# Fitting a nanobody to an ASCH domain

The site on this ASCH domain-containing protein from Lactobacillaceae poses a mixed chemical problem: exposed strands offer backbone hydrogen bonds, while nonpolar side chains lie among charged ones. A nanobody (VHH) must accommodate both.

Target: MDIRLDDELFEKISAGTKTVEVFLNDDQMKHFGVGDTLAIHRASNEDDYILTSAWSIKKCRSIAEVYQKFSEKAVGLSSKELARLYPAEKVKRHGLLAIKIKLLKPNYE

Starting nanobody: QVQLVESGGGSVQAGGSLRLSCAASGSTISTYFMGWYRQAPGKQRELVAAIASGGRPGYADFVKGRFTISRDNAKNTVYLQMNSLKPEDTAVYYCKAARFGGEGGYATQDYWGQGTQVTVSS

This is the structural model for those sequences.
Amino acid sequence: MDIRLDDELFEKISAGTKTVEVFLNDDQMKHFGVGDTLAIHRASNEDDYILTSAWSIKKCRSIAEVYQKFSEKAVGLSSKELARLYPAEKVKRHGLLAIKIKLLKPNYE
Amino acid sequence: QVQLVESGGGSVQAGGSLRLSCAASGSTISTYFMGWYRQAPGKQRELVAAIASGGRPGYADFVKGRFTISRDNAKNTVYLQMNSLKPEDTAVYYCKAARFGGEGGYATQDYWGQGTQVTVSS
């Protein structure tokens, strides 16, 4: 699965400080499971990407539940910032997935 | 529309090599993120290797240096060189072309080939 993140969030993934990615639990995520690969692209240069693996998937009913389980540092966003990405109506309708990610090893020659 | 056709699959003994090809038509792949995925019976499809439009490759951990992805934009083709094959590499291998587009989602526009069977005997 390929996604793109704003440069600030991409840098937090690269640095290892953001270890949790949050999605709506909608139809796009229906077949995504533990062990699946998430390729994360930098928004300013989509050729710059990091391969990650889903280590753990937690279903959350609300943004508040995400931050009961994970720190703002691990998510890379405050509660307010996450609420701006996911409208309350969609969160109520679908719920959220909080996915712990593990960076895959560097490329081989 | 991009159409992808995989070839080069077959049967090989453990320790052997195969080279998969993915020929694209309908559009140039020069701006696409290309990837190889595999699916064994009863398992989910999993990434094997990816290659950015600029040619930077990436690999799943299980590859461990055995496979090499490459692209030839002049031939509109992507390759997967598979060496030191193991029985657990037995699967249908799919080529994927992906490009970010459309508002309101994180997902790419994805195009898939039909797959090519790779069988590795012990």

All structures are predicted, and each change's effect is inferred from those predictions rather than measured. Numbering is sequential along each chain, not by antibody convention.

Each variant is compared with the template, the best design so far, and its swaps are kept only where stated. Swapped residues always belong to the binder, and their contact partners to the target.

## Variant 1

Problem: In CDR3, Gly105 has no steady contact, and Tyr106 rests against target Ile3 and Phe23. What do Gly105→Leu and Tyr106→Phe do?

Solution: Computed binding goes up, and this becomes the template. Leu105 meets Ile3 and Phe23 and forms a backbone hydrogen bond with Arg4, while Phe106 adds Met1, Gln28 and Met29. Covering more nonpolar surface probably helps. Binder Arg56 also gains a salt bridge to target Asp48.

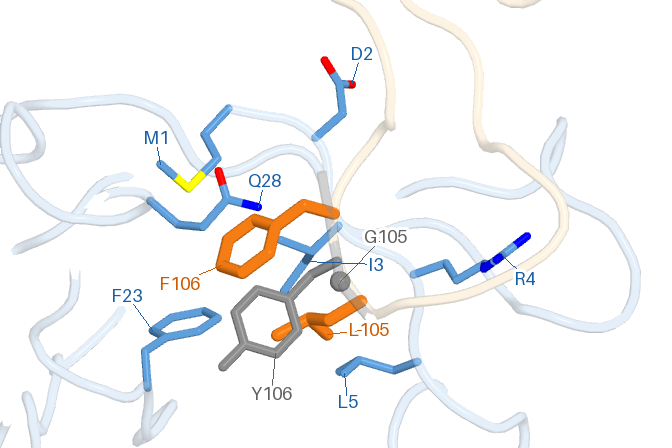
Gly105→Leu and Tyr106→Phe near target Ile3 and Phe23, with old side chains gray, new ones orange and target residues blue. Only one of the repeated predictions is pictured each time, with dashes for its possible hydrogen bonds; the discussion ignores those that don't recur across predictions.

## Variant 2

Problem: CDR2's Pro57 grazes target Tyr49; CDR3's Gly102 grazes Arg4, which Gly104's backbone hydrogen-bonds. What follows from Pro57→Thr, Gly102→Thr and Gly104→Pro?

Solution: A much weaker binder is expected. The model cannot place it reliably, so contacts explain nothing, though proline could distort CDR3.

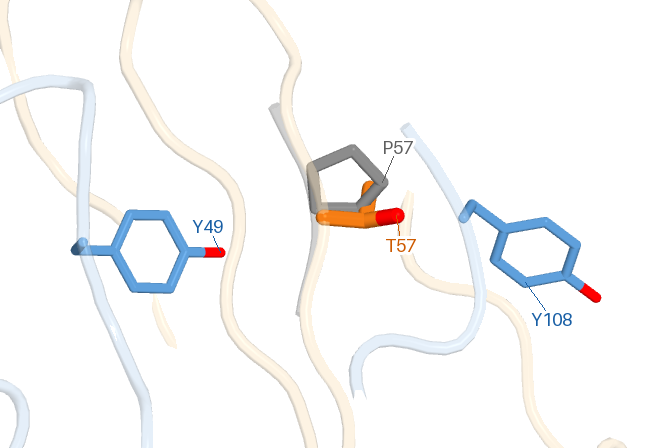
Pro57→Thr beside target Tyr49 and Tyr108.

## Variant 3

Problem: In CDR3, Gly102 and Glu103 skim target Arg4, and Asp110 lies near the like-charged Asp2. What about Gly102→Ser, Glu103→Arg and Asp110→Glu?

Solution: The set is predicted to be beneficial and joins the template. Ser102 still skims Arg4, Arg103 makes a backbone hydrogen bond to it, and Glu110 has no steady contact. The added bond or reduced repulsion may contribute, but no swap is isolated.

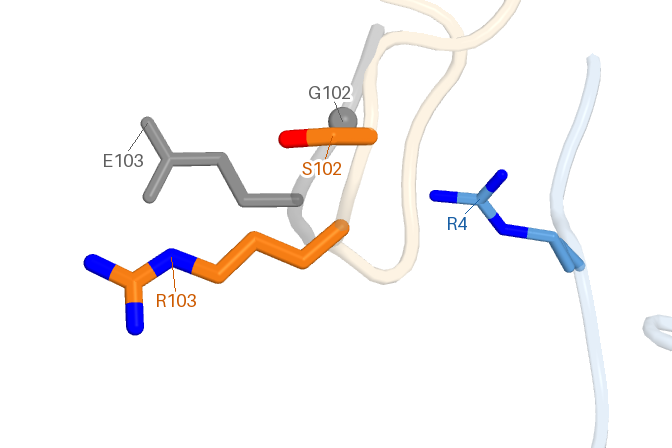
Gly102→Ser and Glu103→Arg beside target Arg4.

## Variant 4

Problem: CDR3's Ala107 shares a backbone hydrogen bond with target Asp2. How does Ala107→Pro fare?

Solution: It is predicted to stabilize the complex and is kept. Proline cannot donate that bond, but its ring lies against Asp2 and may hold the loop in a useful shape. Binder Phe106 loses target Met1, while binder Arg56 gains a hydrogen bond to target Tyr49's backbone.

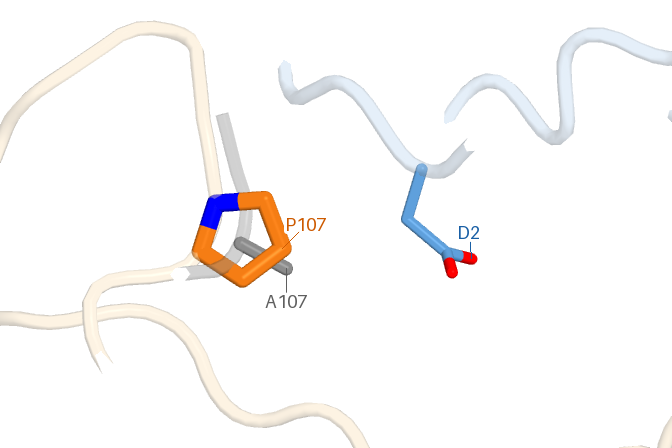
Ala107→Pro beside target Asp2.

## Variant 5

Problem: Pro107 leans on target Asp2. What does Pro107→Ser change?

Solution: Computed binding goes down sharply. The backbone bond to Asp2 returns, as does binder Phe106's contact with target Met1, suggesting that proline's fit or rigidity outweighs both.

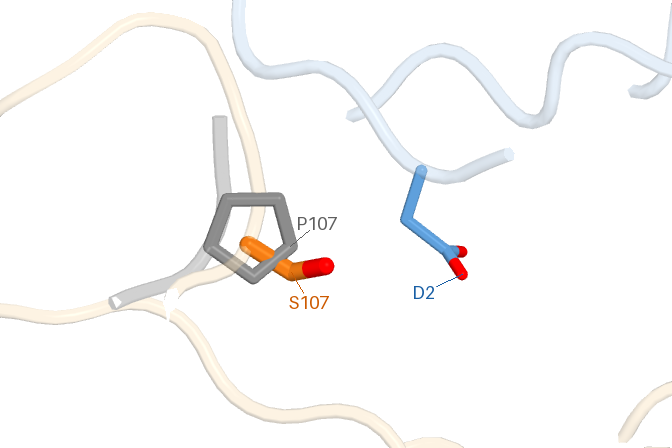
Pro107→Ser beside target Asp2.

## Variant 6

Problem: Phe106 contacts target Ile3, Phe23, Gln28 and Met29, and Pro107 contacts Asp2. What do Phe106→Gln and Pro107→Asn bring?

Solution: The pair is predicted to be strongly deleterious. Gln106 hydrogen-bonds Tyr86 but loses Gln28 and Met29, and Asn107 has no steady partner. Binder Pro57, Arg103 and Leu105 also lose contacts, suggesting a wider loosening.

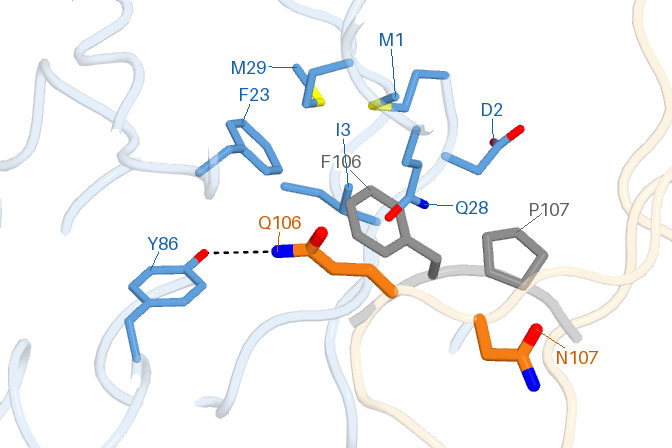
Phe106→Gln and Pro107→Asn near target Asp2, Phe23 and Tyr86.

## Variant 7

Problem: CDR3's Phe100 nestles among target Asp2, Ile3, Arg4, His41 and Glu46. How does Phe100→Asn suit these mostly polar neighbours?

Solution: It is expected to hurt badly, and no dependable binding mode emerges. Polar residues also offer surfaces for packing, which a small amide probably cannot cover as the ring does.

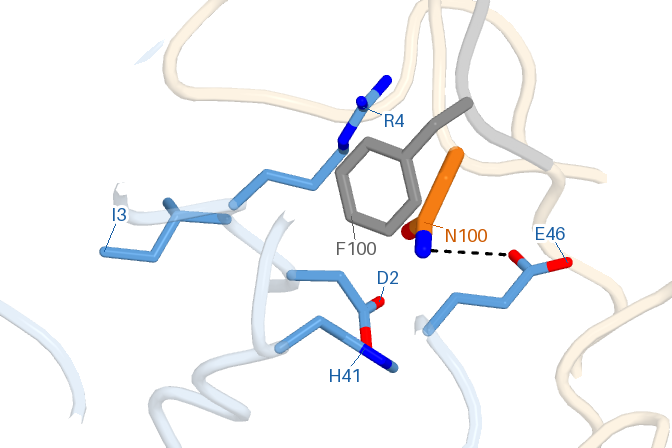
Phe100→Asn among target Asp2, Ile3, Arg4, His41 and Glu46.

## Variant 8

Problem: CDR2's Tyr59 rests on target Asn107, and Phe106 spans Ile3, Phe23, Gln28 and Met29. What about Tyr59→Trp with Phe106→Val?

Solution: A far weaker binder is expected. Trp59 only brushes Leu51 and Lys105, and Val106 keeps just glancing contacts. Valine seems too short, though either swap could be responsible.

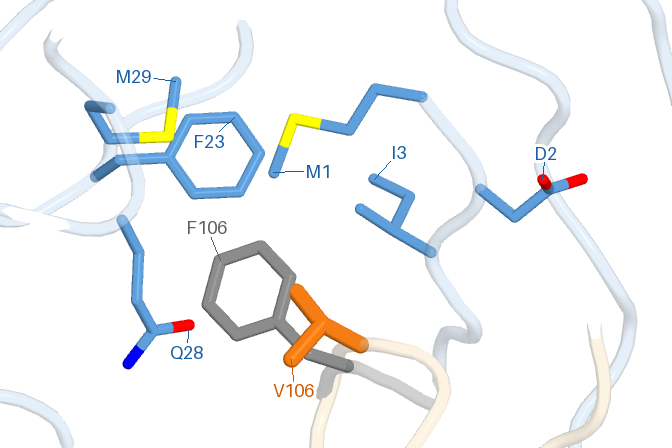
Phe106→Val near target Ile3, Phe23, Gln28 and Met29.

## Variant 9

Problem: Pro57 now has a backbone hydrogen bond to target Tyr49, Phe106 covers the Phe23 patch, and Pro107 meets Asp2. What follows from Pro57→Thr, Phe106→Pro and Pro107→Gly?

Solution: They are predicted to destabilize the complex severely, leaving its arrangement uncertain. Losing the aromatic ring and shifting the proline may both disrupt CDR3.

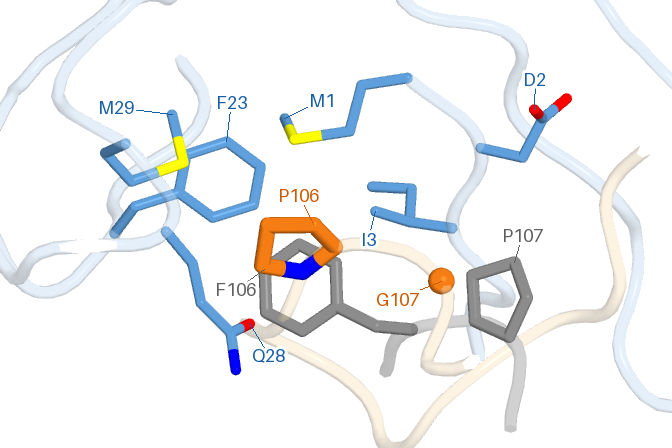
Phe106→Pro and Pro107→Gly near target Asp2, Ile3 and Phe23.

## Variant 10

Problem: CDR1's Phe33 touches target Asp2, Ala39, His41 and Tyr49, while Arg103's backbone bonds to Arg4. How do Phe33→Tyr and Arg103→Val fare?

Solution: Computed binding drops steeply. Val103 keeps the backbone bond, but Tyr33 retains only His41. The hydroxyl may fit poorly, although losing arginine could also matter.

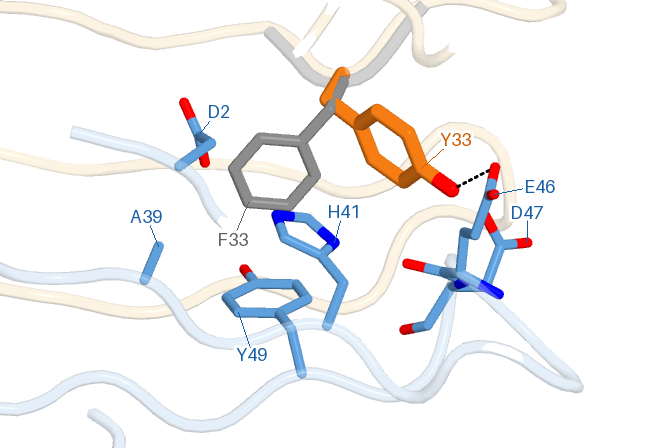
Phe33→Tyr near target Asp2, Ala39, His41 and Tyr49.

## Variant 11

Problem: Leu105 lies against target Ile3 and Phe23 and pairs with Arg4's backbone. What does Leu105→Gly do?

Solution: The reversal is predicted to be deleterious. The backbone bond survives while the packing disappears, suggesting that leucine's nonpolar side chain makes its own contribution.

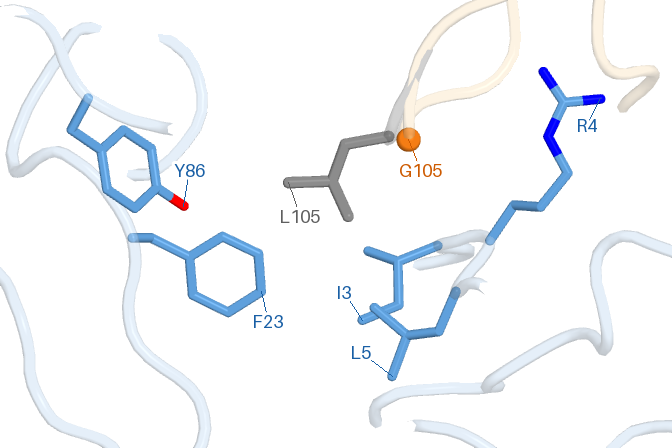
Leu105→Gly near target Ile3, Arg4 and Phe23.

## Variant 12

Problem: CDR3's Gly101 makes a backbone hydrogen bond to target Arg4, and Pro107 rests on Asp2. What about Gly101→Leu with Pro107→Ser?

Solution: They are expected to hurt greatly. Leu101 has no steady contact, Ser107 bonds to Asp2's backbone, and CDR2 loses some hold on target Tyr49. The serine swap is costly alone, so leucine's share is unclear.

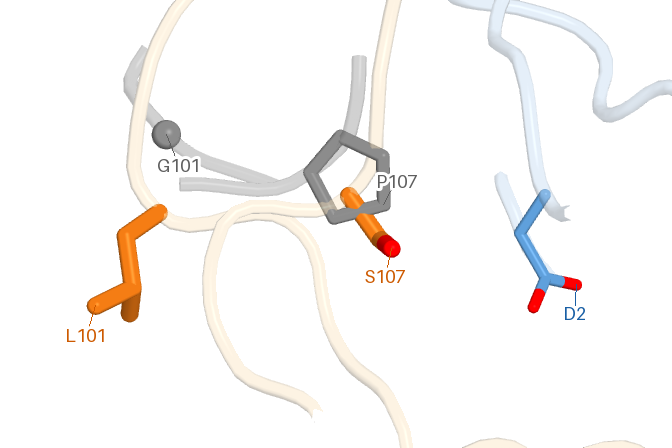
Gly101→Leu and Pro107→Ser with target Asp2.

## Variant 13

Problem: CDR2's Ala50 grazes target Tyr49, and Phe100 sits among Asp2, Ile3, Arg4, His41 and Glu46. What do Ala50→Leu and Phe100→Met bring?

Solution: Computed binding falls a long way. Yet Leu50 packs against and hydrogen-bonds Tyr49, and Met100 keeps the ring's partners, adding a backbone bond to Glu46. Binder Phe33 loses target Ala39 and Tyr49, and binder Leu47 loses target Leu51, so leucine may crowd its neighbours.

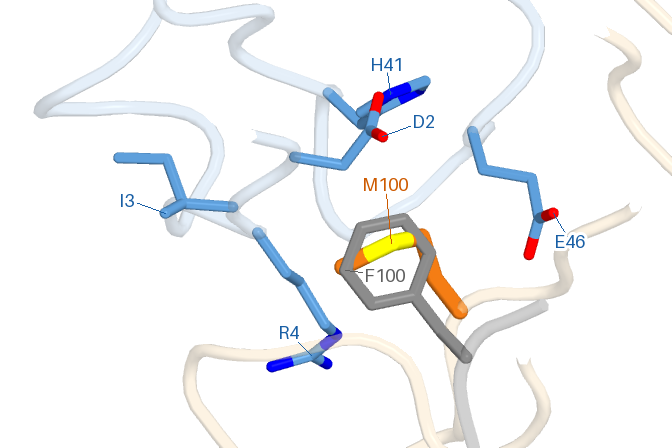
Phe100→Met near target Arg4, His41 and Glu46.

## Variant 14

Problem: CDR2's Arg56 salt-bridges target Asp48 and, like Pro57, hydrogen-bonds Tyr49; Phe100 lies by His41. What follows from Arg56→Tyr, Pro57→Ala and Phe100→Trp?

Solution: The trio is predicted to be highly deleterious. Trp100 keeps the same partners, but Tyr56 loses the salt bridge and one hydrogen bond, and Ala57 only brushes the target. A weakened CDR2 is a plausible cause.

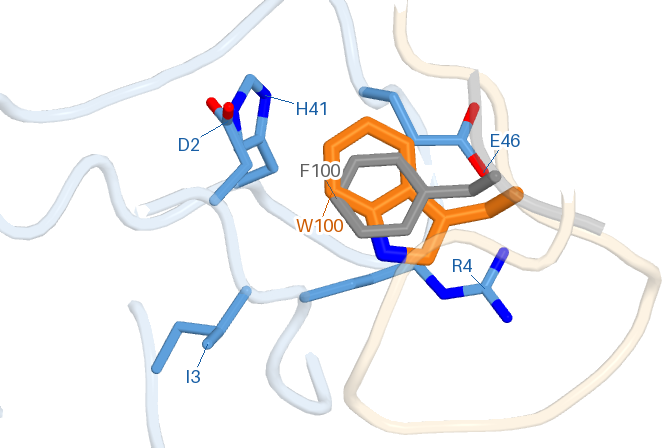
Phe100→Trp near target Arg4, His41 and Glu46.

## Variant 15

Problem: In CDR2, Ser53 hydrogen-bonds target Asp47 through backbone and side chain, Pro57 bonds to Tyr49, and Tyr59 meets Asn107. How do Ser53→Thr, Pro57→Leu and Tyr59→Ser fare?

Solution: This is expected to be a much weaker binder. Thr53 keeps only the backbone bond, and Leu57 and Ser59 make light contacts. These losses probably add up.

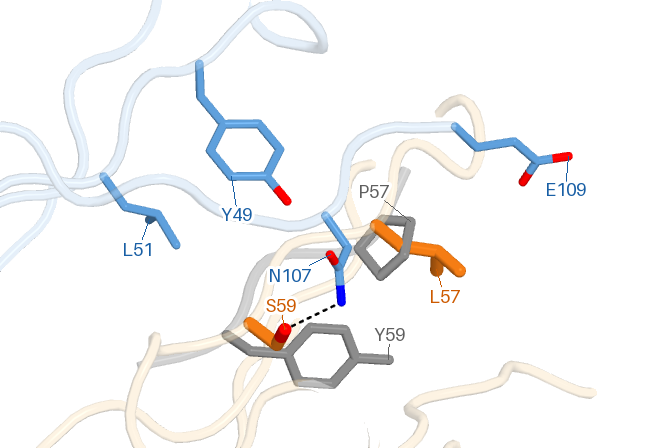
Pro57→Leu and Tyr59→Ser near target Tyr49, Leu51 and Asn107.

## Variant 16

Problem: Phe33 sits against target Asp2, Ala39, His41 and Tyr49, Gly104 bonds to Arg4, and Pro107 meets Asp2. What about Phe33→Leu, Gly104→Asp and Pro107→Asn?

Solution: Computed binding goes down heavily. No trustworthy placement emerges, so contacts cannot apportion the blame.

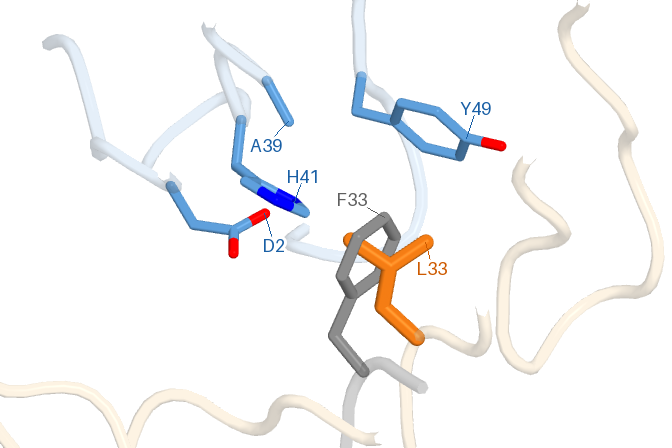
Phe33→Leu near target Asp2, Ala39, His41 and Tyr49.

## Variant 17

Problem: Lys96, at CDR3's base, salt-bridges target Asp2, and Gly104's backbone bonds to Arg4. What do Lys96→Arg and Gly104→Leu do?

Solution: They are predicted to destabilize the complex greatly, with no reliable docking. Every variant replacing Gly104 shares this fate, hinting that the loop needs glycine's flexibility or small size, though that swap never comes alone.

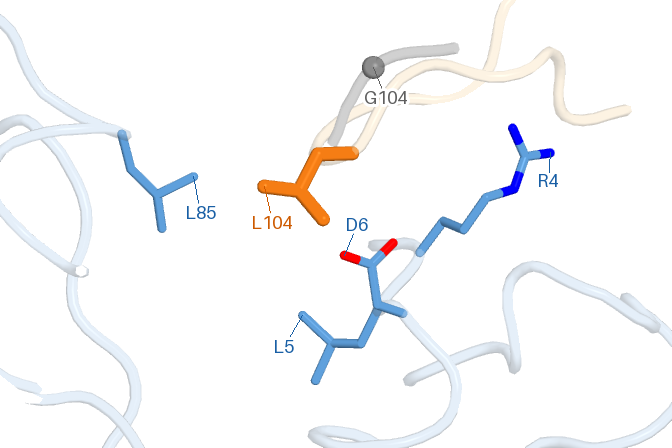
Gly104→Leu near target Arg4, Leu5, Asp6 and Leu85.

## Variant 18

Problem: CDR2's Gly54 and Pro57 make backbone bonds to target Asp47 and Tyr49 respectively, and Leu105 covers Ile3 and Phe23. What follows from Gly54→Pro, Pro57→Ala and Leu105→Ala?

Solution: Together they are expected to hurt considerably. Both CDR2 bonds vanish, though Pro54 rests against Asp47. Ala105 keeps only its backbone bond to Arg4, and binder Phe106 loses target Met29. Both loops probably suffer.

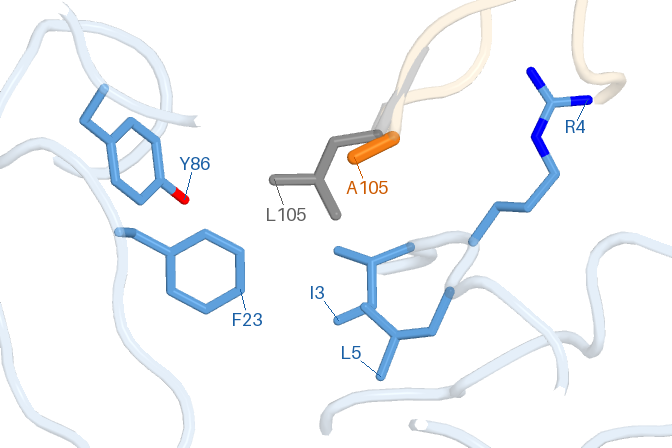
Leu105→Ala near target Ile3, Arg4 and Phe23.

## What this target wants

The best design is variant 4, carrying Gly102→Ser, Glu103→Arg, Gly105→Leu, Tyr106→Phe, Ala107→Pro and Asp110→Glu. It has a confidently modelled interface and is expected to be a far stronger binder than the start.

Final nanobody: QVQLVESGGGSVQAGGSLRLSCAASGSTISTYFMGWYRQAPGKQRELVAAIASGGRPGYADFVKGRFTISRDNAKNTVYLQMNSLKPEDTAVYYCKAARFGSRGLFPTQEYWGQGTQVTVSS

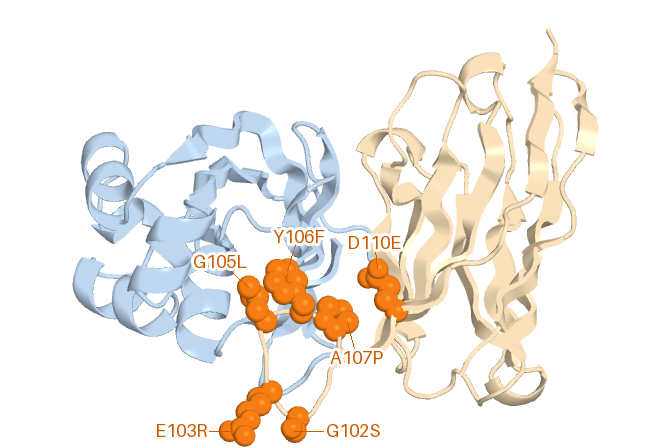
The final complex, target pale blue and binder pale orange, with side chains that differ from the start as orange spheres.

The predictions favor a CDR3 that hydrogen-bonds target Arg4 through its backbone and supplies nonpolar bulk: Phe100 by target His41, and Leu105 and Phe106 over target Ile3 and Phe23. Binder Pro107 is preferred to alanine or serine, despite their extra hydrogen bond. Single swaps support positions 100, 105 and 107 most directly.

On less direct evidence, they favor keeping binder Gly104, Phe33's plain aromatic ring, the salt bridges from Lys96 to target Asp2 and Arg56 to target Asp48, and CDR2's hydrogen bonds to target Asp47 and Tyr49. They disfavor shrinking the nonpolar anchors, making them polar, or adding bulk that displaces neighbouring contacts.